Q: What is the target, and where does the binder sit?

A: The target is a group-specific protein from Bacillus cereus, possibly just one domain of it. The site is a surface made mostly of strands, and the binder is a helical miniprotein of 81 residues. All the structures and binding outcomes here come from computation, and none has been measured.

Q: Here are the starting sequences.

Target: MNNRRLEFDYKTASCADLGHGLKRYYWMKEIQIVGNEYLDIQLAVQENQAVIGTGFSTHPLQNIYGVGTRPIYQFIMIISLYNAEAANVETKVLLNVWAMAIEWSER

Binder: SEPEYVVEAVIEELEERAGDNPALRRLRSALRRYGRRNRGRITQEAGFELIMEAYSDADEDDRPDPIKLYEVFKEYVARNQ

Here is the predicted structure of the unmutated complex.
């Protein structure tokens, strides 16, 4: 199954360096998603990092649900969203997505 | 700990870069209210939250206004890391 996919990487993120090899990345983007459709959000941090947490929010709150999260690599996560509105309804929201990343030992 | 920014410096940047923005009055008030509770300081994440609230509160036709303020704030944070 190939959902529509929106890709974010660390080069476009707002980044907070929390110290101790821990960083938090944020992406914010206005999106539109049609009712009864899925949208995959792919988040990539730096290749020498591992994603240890991720999440999203929509603003305003809408009938858009996180239906799964899965890693592709240790530095790439996918969040799958589903719009539970009727098929002919298009929902426009401000999407916030974040990833918590830690320096990943290369030894 | 998480990087912080001086609220009044953020407001000054917003006024400098987007002073004619209709959403700025409400965002400025929200920023100052936040600062009063937080020693005049704000994290980028908290600033994003205030901007996202401004977006949620805006009528659909007015939503470009807080998005512009988000872009200014994001650039400010990037320059002041």
């Amino acid at each position: 199954m190939n959902n529509r996919r929106l890709e974010f990487d660390y080069k476009t993120a707002s980044c907070a360096d929390l110290g101790h090899g821990l960083k938090r990345y944020y992406w914010m983007k206005e999106i539109q998603i049609v009712g009864n459709e899925y949208l995959d959000i792919q988040l990539a941090v730096q290749e020498n990092q591992a994603v240890i947490g991720t999440g999203f929010s929509t603003h305003p709150l809408q009938n858009i649900y996180g239906v799964g999260t899965r890693p592709i690599y240790q530095f790439i996560m996918i969040i799958s969203l589903y719009n539970a509105e009727a098929a002919n309804v298009e929902t426009k929201v401000l999407l916030n997505v974040w990833a918590m990343a830690i320096e990943w030992s290369e030894r | 700990s998480e990087p912080e920014y001086v609220v009044e410096a953020v407001i000054e940047e917003l006024e400098e870069r987007a002073g004619d923005n209709p959403a700025l009055r409400r965002l400025r008030s929200a920023l100052r209210r936040y600062g009063r509770r937080n020693r005049g300081r704000i994290t980028q994440e908290a600033g994003f939250e205030l901007i996202m609230e401004a977006y949620s509160d805006a009528d659909e036709d007015d939503r470009p206004d807080p998005i512009k303020l988000y872009e200014v704030f994001k650039e400010y944070v990037a320059r002041n890391q």

How do they meet?

A: Mainly through the binder's third and fourth helices. They cover the target's Tyr26, Met28, His59, Pro60 and Leu94, with its charged Arg24 and Glu30 also in reach. Every edit is to the binder, and each variant is compared with the baseline, the best design so far.

Q: What does p.Glu45Gln+p.Met52Tyr do? In helix 3, Glu45 forms a salt bridge with the target's Arg24 and lies against its Tyr26, while Met52 touches its Met28, His59, Leu94 and Asn96.

A: Predicted binding is much weaker, and no reliable pose emerges. Glutamine gives up the charge and tyrosine may crowd the target, but the two effects cannot be separated.

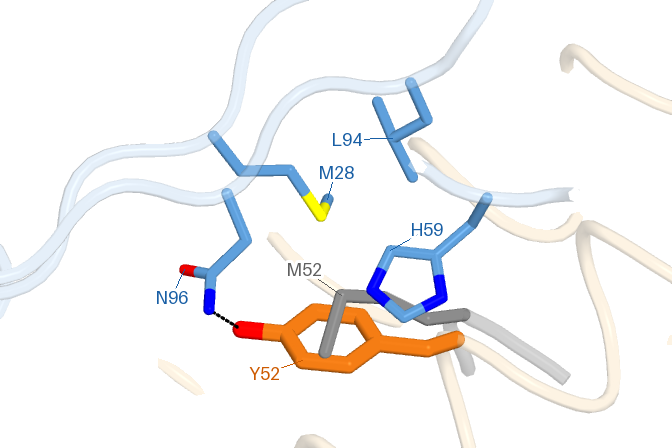
The p.Met52Tyr edit, with the old side chain gray, the new one orange, and the target's Met28, His59, Leu94 and Asn96 blue. In every panel, a dashed line is a polar contact in that particular model; some don't hold up in repeat predictions, and the text doesn't count them.

Q: And p.Glu2Gln+p.Tyr70Met? Glu2, in the opening loop, touches the target's Leu18 and pairs with its Arg24. Tyr70, in helix 4, rests on the target's Met28.

A: The pair is predicted to impair binding. The binder's placement is uncertain, so either the lost charge or the changed packing could be responsible.

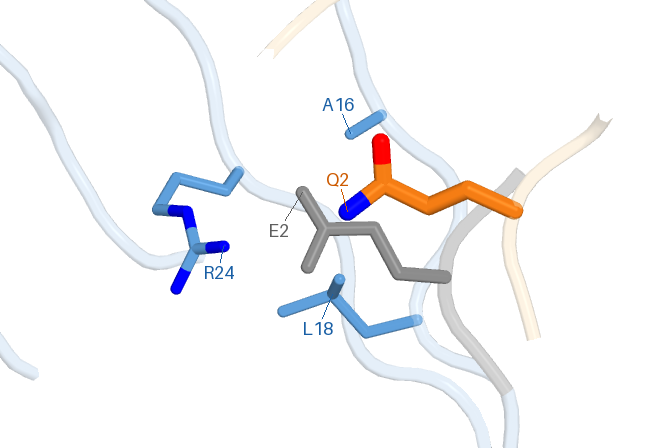
The p.Glu2Gln edit with the target's Ala16, Leu18 and Arg24.

Q: What about p.Tyr70Ile alone, replacing that ring on the target's Met28?

A: By the model, this variant is far less likely to bind, and it has no dependable pose. Perhaps the shorter side chain cannot replace the ring's contact in this interface.

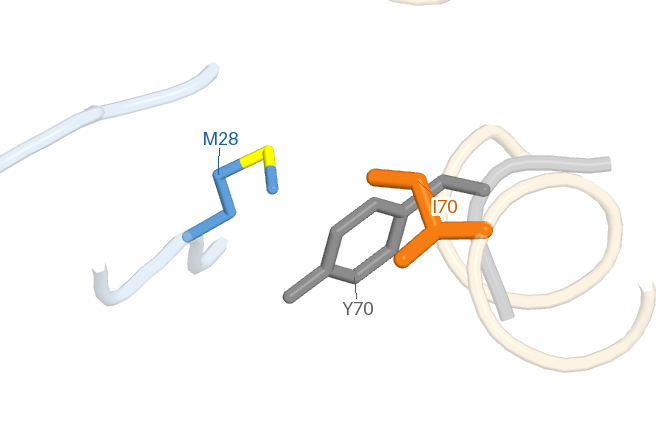
The p.Tyr70Ile edit beside the target's Met28.

Q: Gln44, in helix 3, only grazes the target's Ser14, Cys15 and Ala16. How does p.Gln44Asn fare?

A: Predicted binding is weaker, with no clear docking. Asparagine holds the same amide on a shorter arm, so reach may matter, though such faint contacts explain little.

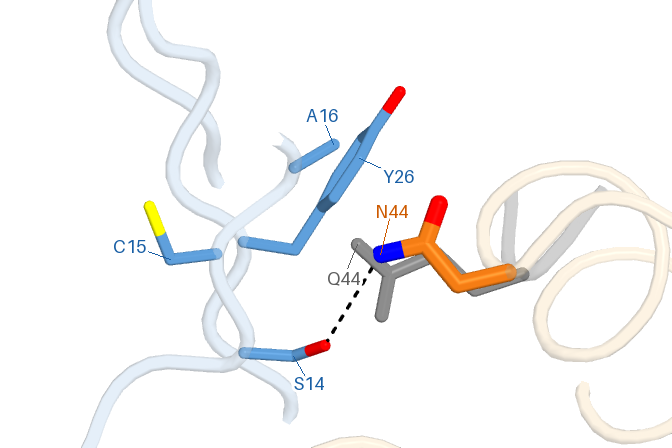
The p.Gln44Asn edit with the target's Ser14, Cys15, Ala16 and Tyr26.

Q: What about p.Glu2Asp+p.Arg63Lys? Glu2 contacts the target's Leu18 and Arg24, and Arg63, in helix 4, brushes its Glu30, Pro60 and Lys92.

A: These edits are predicted to impair binding, and the pose is unresolved. Both preserve charge, which suggests that length or hydrogen-bonding geometry matters at one position or both.

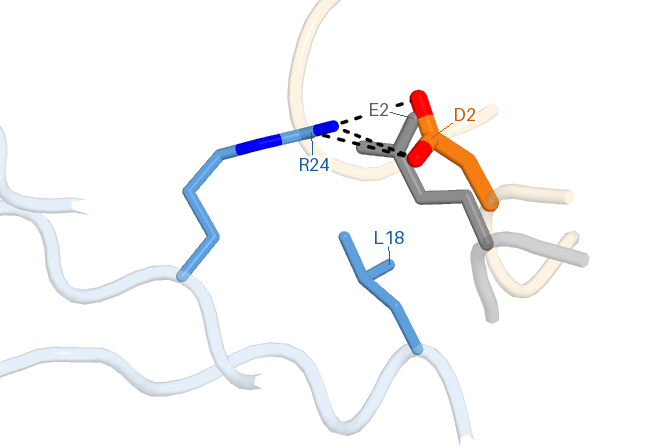
The p.Glu2Asp edit near the target's Leu18 and Arg24.

Q: Tyr55, in helix 3, hydrogen-bonds to the target's Glu30 and packs against that residue, His59, Pro60, Val93 and Leu94. What comes of p.Tyr55Arg?

A: Predicted binding is far weaker, and the model cannot place the binder with confidence. Arginine could in principle pair with Glu30, but is probably a poor substitute for a ring among those largely nonpolar neighbors.

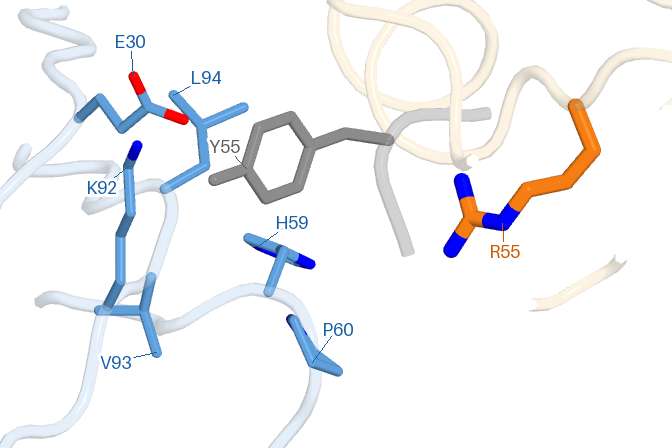
The p.Tyr55Arg variant laid onto the earlier pose, with the target's Glu30, His59, Pro60, Lys92, Val93 and Leu94.

Q: And p.Phe48Leu+p.Tyr55Ile? Phe48, also in helix 3, covers the target's Ser14, Tyr26 and Met28, while Tyr55 occupies the patch around its Glu30 and Leu94.

A: The model makes binding much less likely and offers no trustworthy pose. Both replacements are hydrophobic, so the loss may lie in ring shape, size or the tyrosine hydroxyl. Neither edit can be singled out.

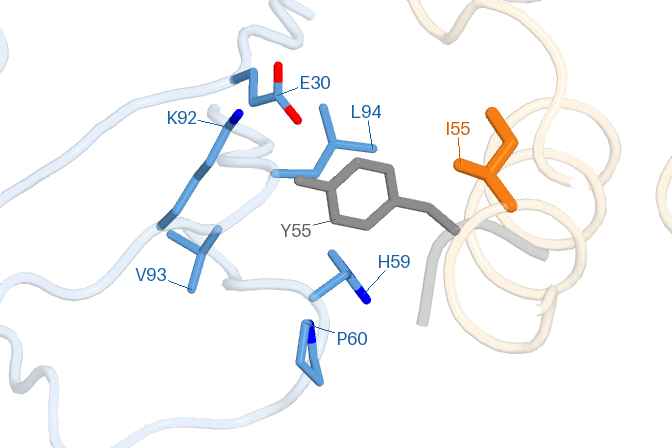
The p.Tyr55Ile edit laid onto the earlier pose, with the target's Glu30, His59, Pro60, Lys92, Val93 and Leu94.

Q: Ser56, in helix 3, touches the target's Pro60, and Ile67, in helix 4, touches its Glu30. What does p.Ser56Asp+p.Ile67Ala do?

A: Binding is predicted to be weaker, with the arrangement left in doubt. Aspartate brings a charge beside a nonpolar proline and alanine removes packing surface, and either could be costly.

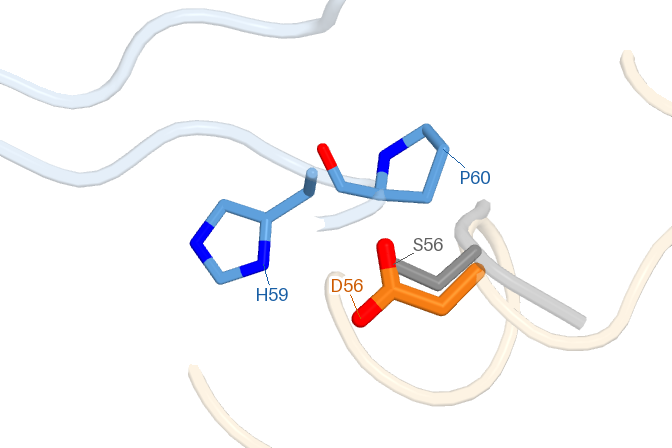
The p.Ser56Asp edit beside the target's His59 and Pro60.

Q: What about p.Arg63Leu, where the arginine lightly touches the target's Glu30, Pro60 and Lys92?

A: It is predicted to impair binding severely, leaving no settled pose. Those slight contacts do not explain so large an effect, although arginine's long polar side chain may be hard to replace here.

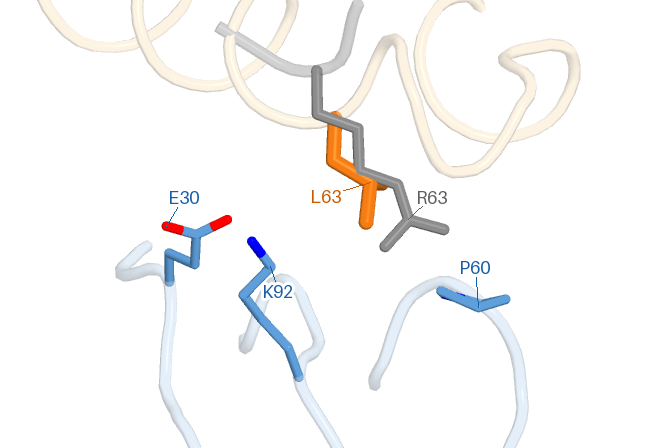
The p.Arg63Leu edit with the target's Glu30, Pro60 and Lys92.

Q: And p.Ser1Tyr+p.Ser56Phe? The terminal Ser1 skims the target's Asp17 and Leu18, and Ser56 sits against its Pro60.

A: Predicted binding is much weaker, and the binder's position is unclear. A ring may not fit beside Pro60, but the terminal edit could also contribute.

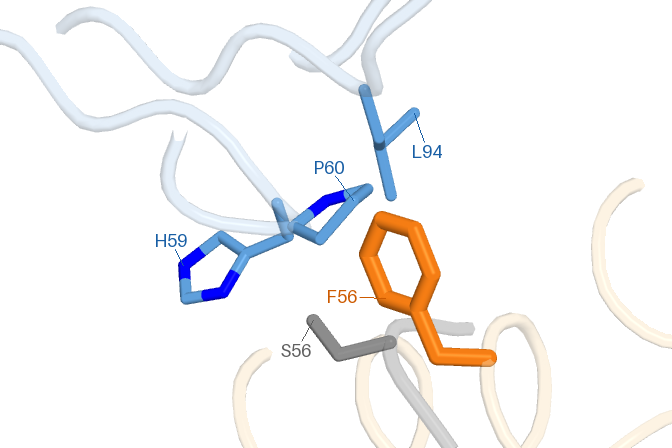
The p.Ser56Phe edit with the target's His59, Pro60 and Leu94.

Q: What does p.Glu45Leu+p.Met52Ser do? Glu45 meets the target's Arg24 and Tyr26, and Met52 its Met28, His59, Leu94 and Asn96.

A: Predicted binding is much stronger, and this variant becomes the baseline. Leu45 packs against Arg24 and Tyr26, while Ser52 touches His59 and hydrogen-bonds to Asn96. Elsewhere, the binder's Gln44 gains a hydrogen bond to the target's Arg24, its Pro3 reaches the target's Ala16, and its Glu2 leaves the target's Leu18. Leucine probably suits the nonpolar parts of its neighbors, and a small serine may let the helix settle, but the credit belongs to the pair.

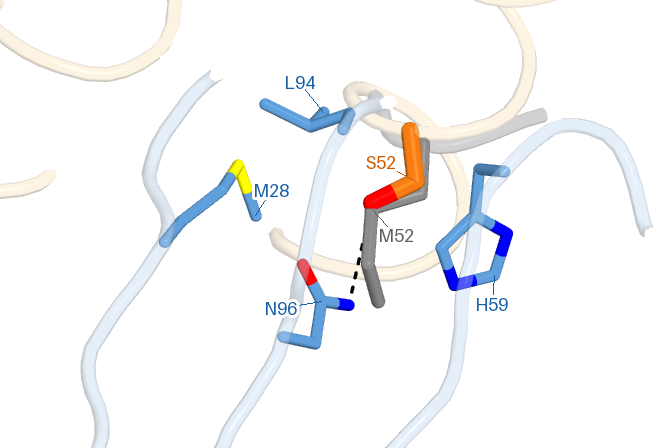
The p.Met52Ser edit with the target's Met28, His59, Leu94 and Asn96.

Q: On this baseline, how does p.Tyr70Ile fare? The tyrosine still rests on the target's Met28.

A: It is predicted to improve binding, and joins Leu45 and Ser52 in the baseline. Ile70 touches the target's Leu94 as well as Met28. The binder's Arg63 gains a hydrogen bond to the backbone of the target's Lys92, while its Lys74 loses one to the backbone of the target's Thr12. This same edit was strongly unfavorable in the starting design, so its value depends on context. One possibility is that shrinking the binder's residue 52 makes room near Leu94.

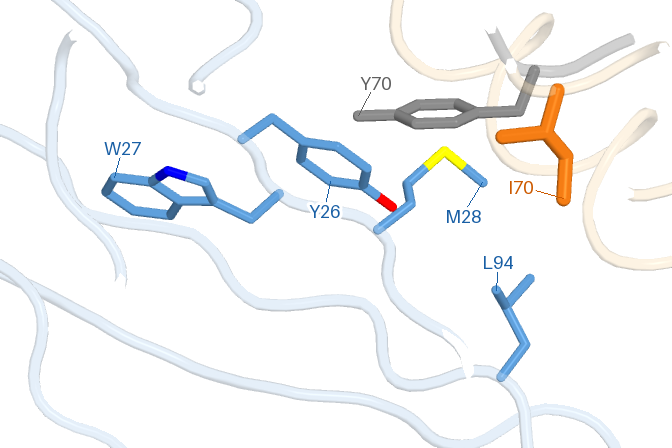
The p.Tyr70Ile edit with the target's Tyr26, Trp27, Met28 and Leu94.

Q: Arg17, in helix 1, has no lasting contact with the target. What about p.Arg17Glu?

A: The variant is much less likely to bind, by the model. Glu17 makes no stable contact either, yet the interface shifts. The binder's Ile51 and Pro66 pick up the target's Met28 and Leu94, respectively, while its Ile70 leaves Leu94 and its Arg63 and Gln81 lose their hydrogen bonds to the target's backbone. No direct contact explains this, though reversing a charge might disturb the binder's own fold.

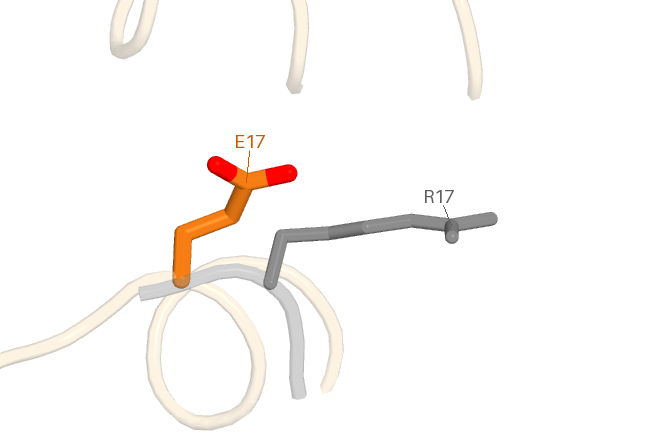
The p.Arg17Glu edit, with no target residue close enough to draw.

Q: The binder's terminal Gln81 hydrogen-bonds to the backbone of the target's Cys15. What does p.Gln81Leu do?

A: Predicted binding is far weaker. Leu81 finds no steady partner, a similar shift follows, and the binder's Tyr55 also loses the target's His59. Leucine's side chain cannot form hydrogen bonds, so the edit may release an anchor at the binder's end.

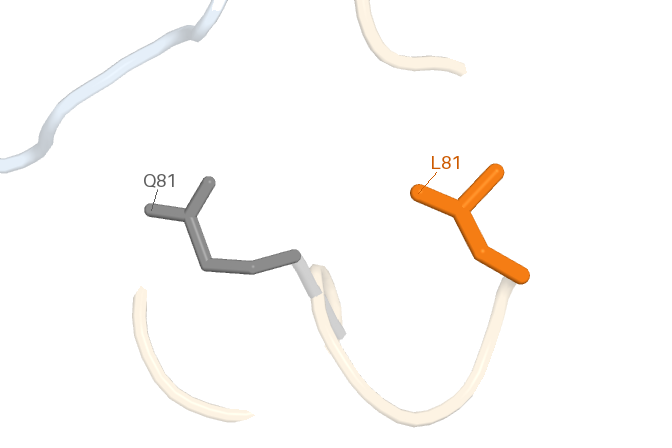
The p.Gln81Leu edit, with the old binder laid onto the new pose and no target residue near enough to draw.

Q: And p.Gln44Met+p.Leu45Tyr? Gln44 hydrogen-bonds to the target's Arg24, and Leu45 lies against its Arg24 and Tyr26.

A: Together they are predicted to impair binding greatly. Met44 packs on the target's Ser14, Cys15 and Ala16, and Tyr45 keeps only Tyr26. The binder's Glu2 regains the target's Leu18, but its Ser1 loses a backbone hydrogen bond to that residue and its Pro3 leaves Ala16. Both edited positions let go of Arg24, which plausibly outweighs the added packing.

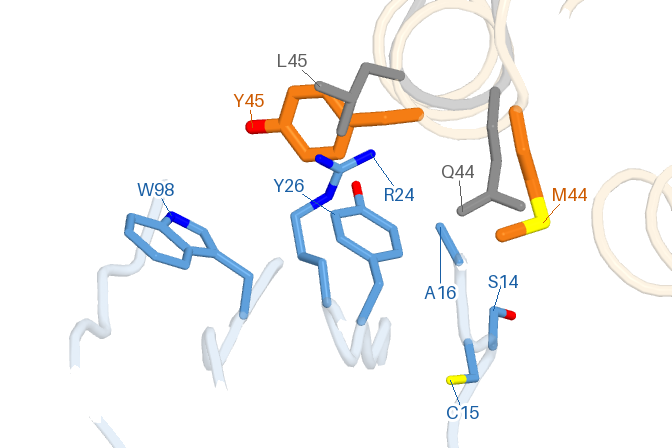
The p.Gln44Met+p.Leu45Tyr edits with the target's Ser14, Cys15, Ala16, Arg24, Tyr26 and Trp98.

Q: What about p.Ile70Asp, where the isoleucine touches the target's Met28 and Leu94?

A: By the model, binding becomes far less likely. Asp70 hydrogen-bonds to the target's Ser14 instead, and the binder's Arg63 and Gln81 lose their bonds to the target's backbone. A carboxylate probably suits the hydrophobic patch poorly, and one new hydrogen bond does not appear to compensate.

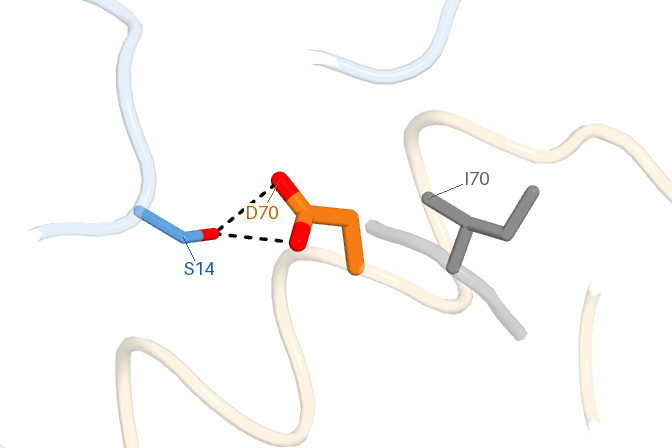
The p.Ile70Asp edit and the target's Ser14, with the old binder laid onto the new pose.

Q: Phe48 covers the target's Ser14, Tyr26 and Met28. How does p.Phe48Tyr fare?

A: Predicted binding is much weaker. Tyr48 keeps Tyr26 and Met28 and hydrogen-bonds to Ser14, but the binder's Ile70 leaves the target's Leu94, and the bonds from its Arg63 and Gln81 disappear. Accommodating the hydroxyl may displace the binder, although the distant p.Arg17Glu causes the same losses, so that reading is tentative.

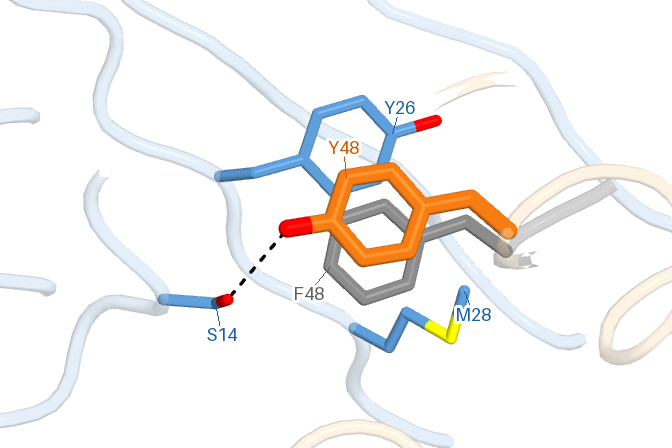
The p.Phe48Tyr edit with the target's Ser14, Tyr26 and Met28.

Q: And p.Gln44Val+p.Glu49His? Gln44 bonds to the target's Arg24, and Glu49, in helix 3, just brushes its His59.

A: This pair is predicted to impair binding heavily. Val44 hardly reaches Arg24, and His49 holds no steady contact. The lost hydrogen bond is a plausible cause, as is valine's poor fit in helices, but the histidine may share the blame.

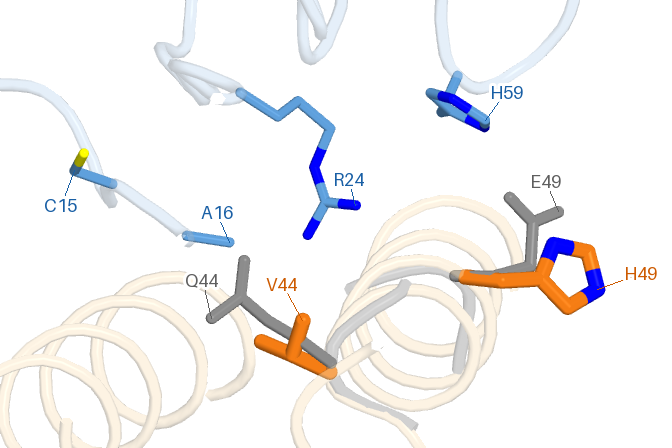
The p.Gln44Val+p.Glu49His edits with the target's Cys15, Ala16, Arg24 and His59.

Q: Ser52 touches the target's His59 and hydrogen-bonds to its Asn96. What does p.Ser52Leu do?

A: The variant is far less likely to bind, by the model, and has no convincing pose. Leucine adds bulk and removes the hydroxyl. This single edit supports a preference for a small polar residue here, consistent with the poorer designs carrying methionine or tyrosine.

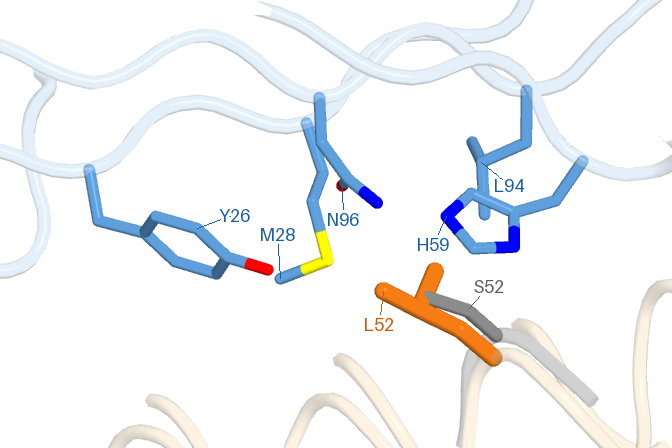
The p.Ser52Leu edit with the target's Tyr26, Met28, His59, Leu94 and Asn96.

Q: Which design is best overall?

A: The one carrying p.Glu45Leu+p.Met52Ser+p.Tyr70Ile. Its predicted binding is much stronger than the starting design's, and its interface is modelled with confidence.

Final binder: SEPEYVVEAVIEELEERAGDNPALRRLRSALRRYGRRNRGRITQLAGFELISEAYSDADEDDRPDPIKLIEVFKEYVARNQ

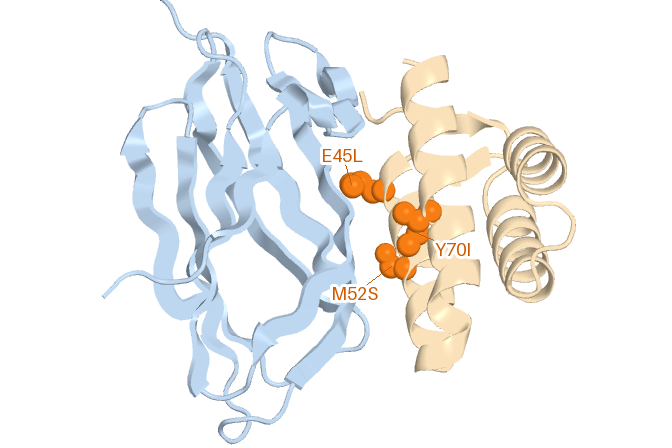
The final complex, with the target pale blue, the binder pale orange, and side chains that differ from the start as orange spheres.

Q: What does this target want from a binder?

A: The predictions favor close packing supported by specific polar contacts. On the binder's helix 3, that means Phe48 over the target's Tyr26 and Met28, Leu45 against its Arg24 and Tyr26, and Tyr55 bonding to its Glu30 while covering Leu94. Position 52 is best small and polar, reaching the target's Asn96. With Leu45 and Ser52 present, a compact hydrophobic Ile70 spans the target's Met28 and Leu94.

Around that core, they favor keeping the binder's Glu2 and Gln44 for the target's Arg24, its Arg63 and Gln81 for the target's backbone, and a small Ser56 beside the target's Pro60, though the evidence for Glu2 and Ser56 comes only from paired edits. They disfavor bulk at binder position 52, an acid at 70, a hydroxyl on the ring at 48, loss of the ring at 55, and charge reversal at 17, even though that position lies away from the interface.